# Designing a minibinder for an SgcJ/EcaC family oxidoreductase

The target is an SgcJ/EcaC family oxidoreductase from Nocardioides.

Target sequence: MVVLGLVAAALLAWAARGDDASAKPSSQPVVLSGDDATAAVDAAAKAAETIVAVSWQDYDQEVDEAAALMTQDFATKYRATAADIKDAFVADKTVVQARVVAQGVTHATRTEVQALVFLNQYISKDGGDTTYTPYRALVTVIHTQDGWVVSNLDTK

Starting binder sequence: MSKEDKLYDLIYDALSEVYGMEDDDLDDWVEDIAELQLKKYGLIFSSDIKESRKLKISENEIRIKIVDIDGNKYYFIFKGKNFLIEKA

All structures and binding outcomes here are computed predictions, and none has been measured.

## I85V

The binder's Ile85, in strand 4, only grazes the target's Leu32. Does I85V improve the predicted fit?

Result: No, predicted binding is about the same, and the starting design remains the baseline. Val85 has no lasting target contact, and the binder's Trp29 loses its packing against the target's Pro134. Neither contact seems to matter much.

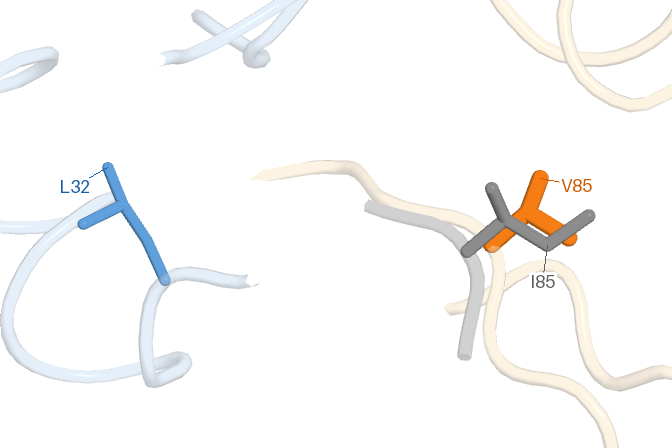
I85V beside the target's Leu32, with the old side chain gray, the new one orange and target residues blue. Each close-up shows one of several predicted models, with close polar atoms joined by dashes; some don't hold up in repeat predictions, and the text doesn't count them.

## D32I+K40L

In binder helix 2, Asp32 forms a salt bridge with the target's Arg136, and Lys40 hydrogen-bonds to the backbone of the target's Thr106. What happens to predicted binding with D32I+K40L?

Result: It improves, and this candidate becomes the baseline. Leu40 packs against the target's Val105 and Thr106, while Ile32 just brushes its Lys156. Elsewhere, the binder's Asp23 gains contact with the target's Pro134, while Trp29 loses Pro134 and Leu36 loses the target's Leu116. A nonpolar side chain may suit the strand around Val105, but neither replacement can be credited alone.

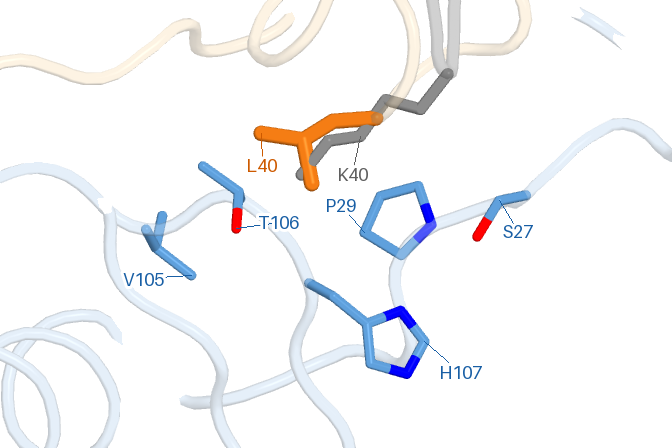
K40L near the target's Val105, Thr106 and His107, with the old binder overlaid on the new pose.

## I33V+L40M

Also in helix 2, the binder's Ile33 rests on the target's Leu116 and Phe118, and Leu40 on its Val105 and Thr106. If only predicted gains count, does I33V+L40M qualify?

Result: It doesn't; predicted binding is flat, so the baseline stays. Val33 keeps Phe118 but no longer reaches Leu116, and Met40 covers the same residues as leucine. These conservative replacements probably preserve enough hydrophobic packing.

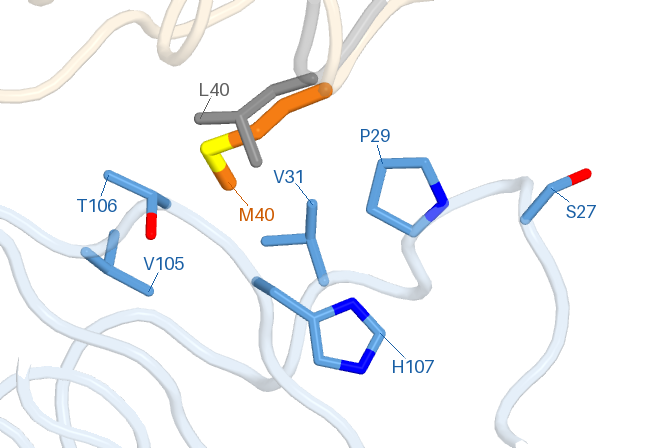
L40M beside the target's Val105, Thr106 and His107.

## E59D

The binder's Glu59 sits in a loop with no lasting target contact. Which is predicted to bind more strongly, E59D or the baseline?

Result: Neither; they look equivalent, and the baseline is kept. Asp59 also stays clear of the target, though the binder's Lys81 picks up contact with the target's Val100. Keeping the same charge away from the interface plausibly changes little.

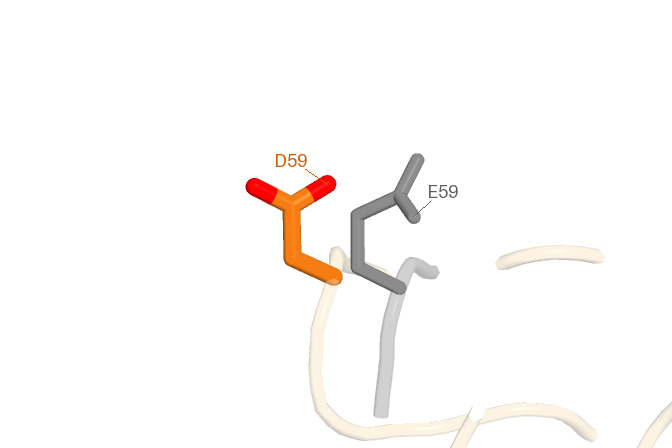
E59D, with no target residue close enough to draw.

## D23E

In the baseline, the binder's loop residue Asp23 lies against the target's Pro134 and forms a salt bridge with its Arg136. Is D23E predicted to bind better, worse or the same?

Result: Worse, so Asp23 stays. Glu23 holds neither contact despite carrying the same charge. Its extra methylene may put the carboxylate out of position for Arg136.

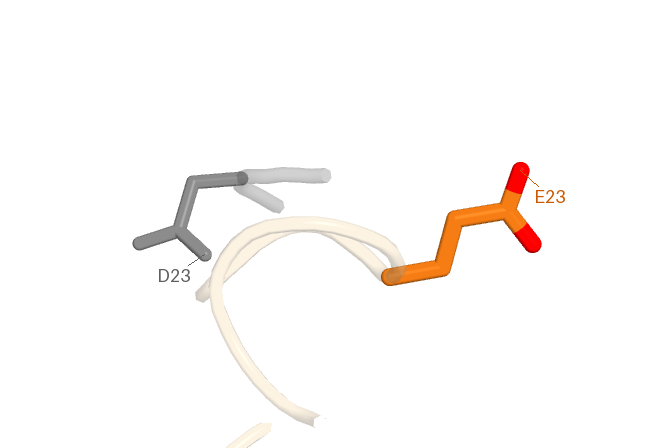
D23E, with the old binder overlaid on the new pose and no target residue close enough to draw.

## L40V+K81G

The binder's Leu40 packs against the target's Val105 and Thr106. Its loop residue Lys81 touches the target's Gln103, and their backbones share a hydrogen bond. Does L40V+K81G improve the modelled interface?

Result: No, predicted binding worsens sharply, and the baseline stands. The candidate has no reliably modelled placement on the target, so its contacts cannot be read. Valine shortens the reach at position 40 and glycine could loosen the backbone that pairs with Gln103; either or both may be responsible.

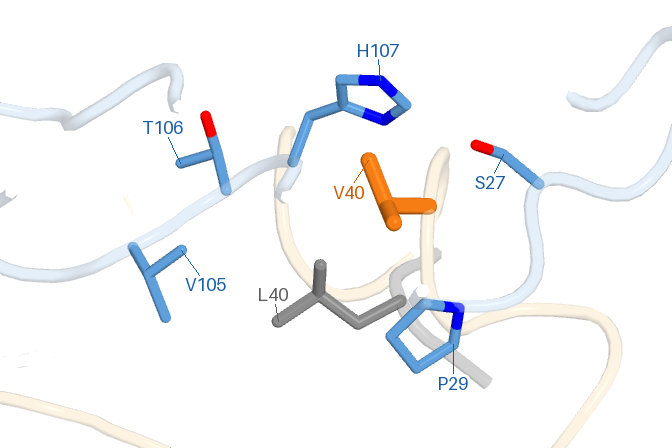
L40V near the target's Val105, Thr106 and His107, with the candidate overlaid on the earlier design's pose.

## Q37E

From helix 2, the binder's Gln37 hydrogen-bonds to the backbone of the target's Val105. What does Q37E do to predicted binding?

Result: It probably weakens it, and the baseline is kept. The binder shifts, leaving Glu37 only lightly touching Val105 and Thr106. Glutamine's amide can donate a hydrogen bond to a backbone carbonyl, whereas charged glutamate cannot, which may explain the difference.

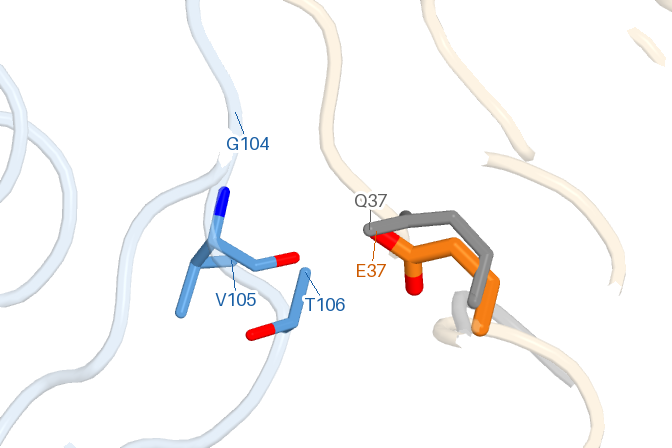
Q37E beside the target's Gly104, Val105 and Thr106.

## Y41K

The binder's Tyr41, in helix 2, lies against the target's Pro29. Does Y41K qualify as a predicted gain?

Result: It doesn't; predicted binding goes down, so Tyr41 stays. Lys41 finds no stable partner on the target, and the pose moves. Aromatic rings pack well against proline, and a flexible, charged lysine is likely a poor substitute.

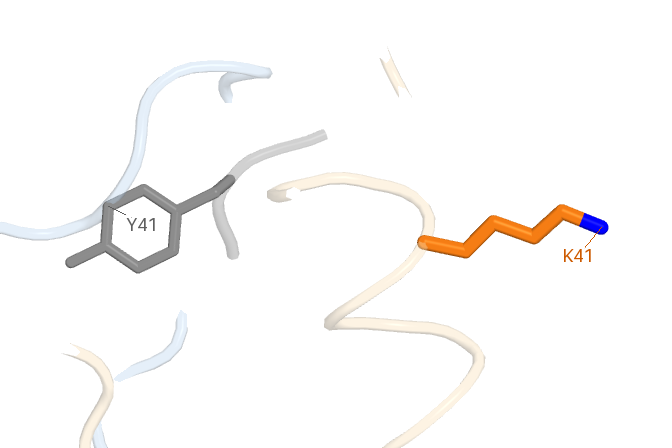
Y41K, with the old binder overlaid on the new pose and no target residue close enough to draw.

## L84S

The binder's Leu84, in strand 4, makes only glancing contact with the target's Val105. Between L84S and the baseline, which has the stronger predicted binding?

Result: The candidate appears stronger and becomes the baseline. Ser84 makes no lasting target contact, and the neighboring Phe83 loses its packing against the target's Phe118. The contacts do not explain the gain.

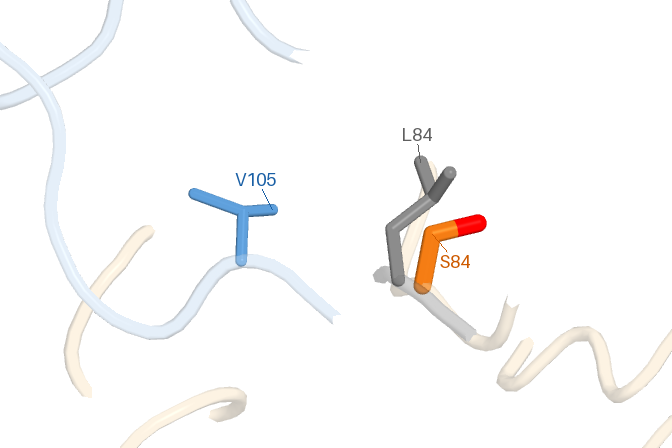
L84S beside the target's Val105.

## S16K

The binder's Ser16 lies in helix 1, without a stable target contact. Does S16K leave predicted binding better, worse or the same?

Result: Much worse, and Ser16 is retained. Lys16 does not engage the target either. The binder's Phe83 regains the target's Phe118 and Ile32 loses the target's Lys156, but these small changes hardly account for the drop. A long, charged side chain might disturb the binder's own packing.

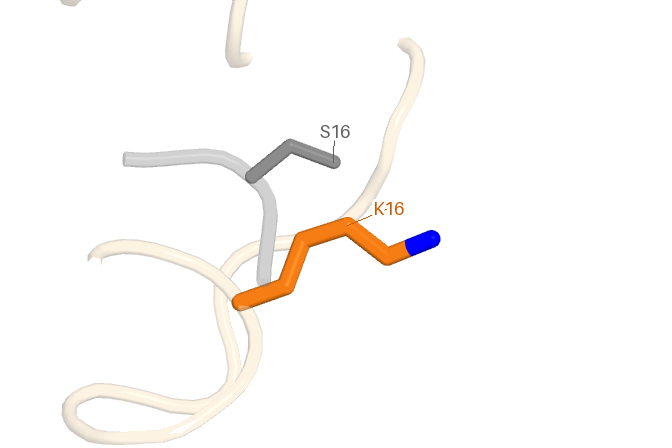
S16K, with no target residue close enough to draw.

## M21L

The binder's Met21, in the loop after helix 1, packs against the target's Val101 and Phe118. Does M21L improve the predicted fit?

Result: Yes, predicted binding improves, making this the baseline. Leu21 keeps Phe118 and gives up Val101, while the binder's Phe83 regains Phe118 and Ile32 loses Lys156. Those last two changes also accompany S16K, so they are unlikely to explain the gain alone. The less flexible leucine may sit more snugly against Phe118.

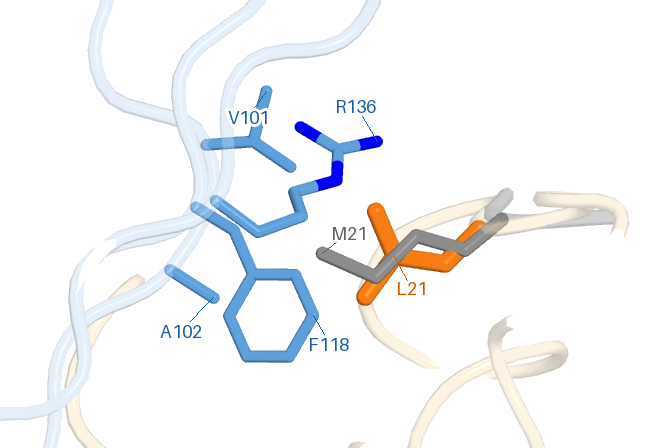
M21L among the target's Val101, Ala102, Phe118 and Arg136.

## D23Y

The binder's Asp23 still forms its salt bridge with the target's Arg136. What happens to predicted binding with D23Y?

Result: It gets far weaker, and the baseline holds. Tyr23 packs against the target's Tyr132 and hydrogen-bonds to it, but the salt bridge is gone. As with D23E, losing that pairing is the likely cost, and the new contacts apparently cannot repay it.

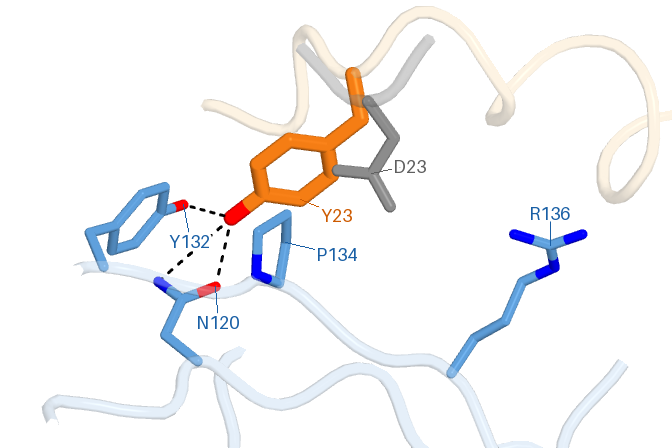
D23Y near the target's Tyr132, Pro134 and Arg136.

## W29F+L40E

In helix 2, the binder's Trp29 lies against the target's Leu116, Phe118, Arg136 and Lys156, while Leu40 now rests on its Thr106 and His107. Would W29F+L40E make a shortlist of predicted improvements?

Result: It wouldn't; predicted binding falls, and neither replacement is kept. Phe29 touches the same residues as tryptophan, and Glu40 contacts His107 with a hydrogen bond but loses Thr106. The smaller ring may fill its site less well, or the new charge may be costly to bury; the two effects cannot be separated.

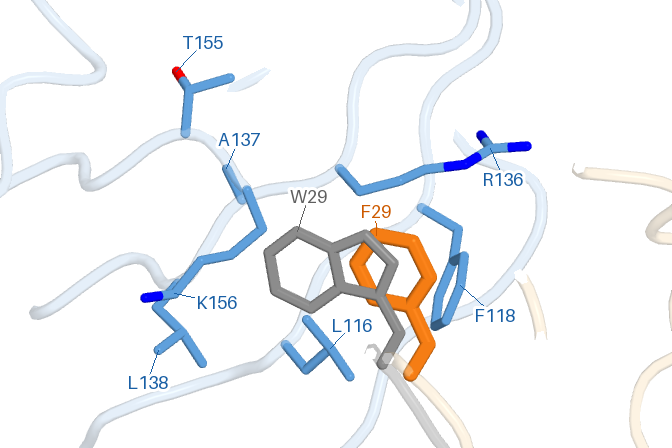
W29F among the target's Leu116, Phe118, Arg136 and Lys156.

## S46G

The binder's Ser46 is a loop residue with no persistent target contact. How does S46G rank against the baseline in predicted binding?

Result: The baseline is predicted to bind far more strongly and is kept. Gly46 also makes no lasting contact, while the binder's Leu21 gains the target's Val101 and Leu40 loses its His107. These changes seem too small for such a drop; glycine may make the loop too flexible.

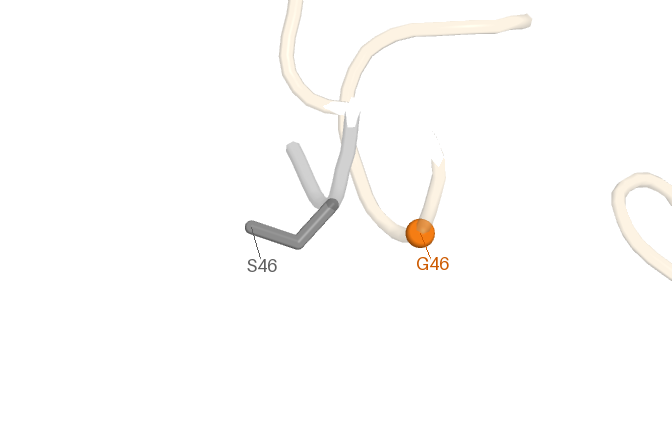
S46G, with no target residue close enough to draw.

## D23L+L40V

The binder's Asp23 pairs with the target's Arg136, and Leu40 packs against the target's Thr106 and His107. Is predicted binding with D23L+L40V better, worse or the same?

Result: Far worse, so the baseline stays. The pose shifts, Leu23 has no stable target contact, and Val40 touches Val105 and His107. The lost salt bridge fits the other results at position 23, but valine may contribute too, since both candidates containing Val40 fare badly.

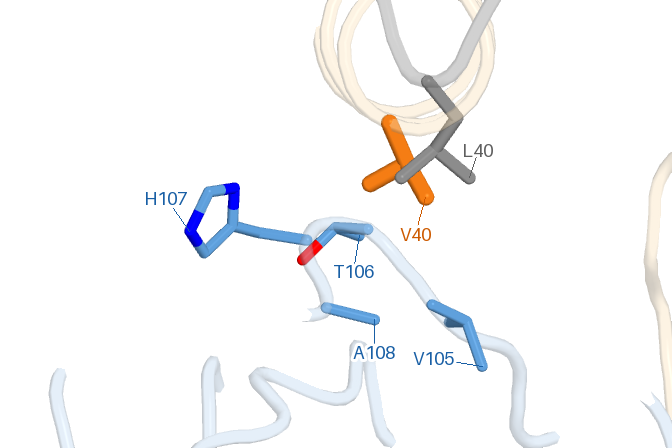
L40V beside the target's Val105, Thr106, His107 and Ala108.

## The overall best design

The best design carries M21L+D32I+K40L+L84S. It is predicted to bind far better than the starting design, with a confidently modelled interface.

Final binder sequence: MSKEDKLYDLIYDALSEVYGLEDDDLDDWVEIIAELQLKLYGLIFSSDIKESRKLKISENEIRIKIVDIDGNKYYFIFKGKNFSIEKA

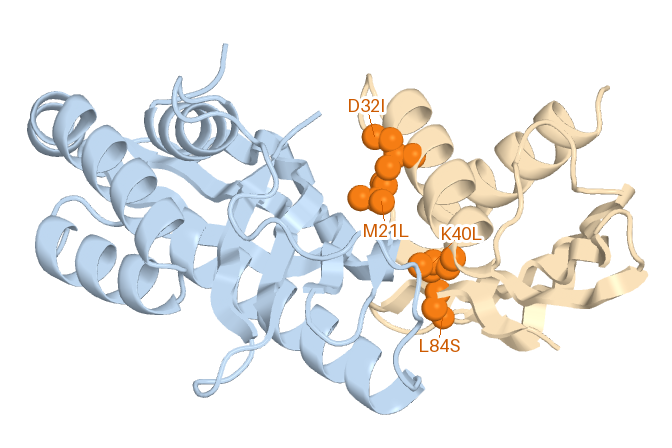
The final complex, with the target pale blue, the binder pale orange and the side chains that differ from the start as orange spheres.

## What this target wants from a binder

The predictions favor hydrophobic cover for the target's Leu116 and Phe118. The binder's Trp29, Ile33 and Phe83 reach both, and Leu21, preferred over methionine, adds to the packing on Phe118. Nearby, the binder's Tyr19 rests on the target's Ala102, Leu36 on Thr106, and Leu40 on Thr106 and His107. Leucine or methionine looks suitable at position 40, while valine and glutamate are suspect, though each is seen only alongside another replacement.

The favored polar contacts look precise. Binder position 23 calls for aspartate to meet the target's Arg136, and even glutamate falls short. Position 37 probably needs glutamine's amide for the backbone of the target's Val105. The binder's Lys81 and Phe83 pair their backbones with the target's Gln103, and Asn82 also hydrogen-bonds to it.

Outside these main contacts, the predictions favor serine over leucine at binder position 84 and keeping tyrosine at 41. They argue against lysine at 16 and glycine at 46, even though neither position holds a lasting contact with the target.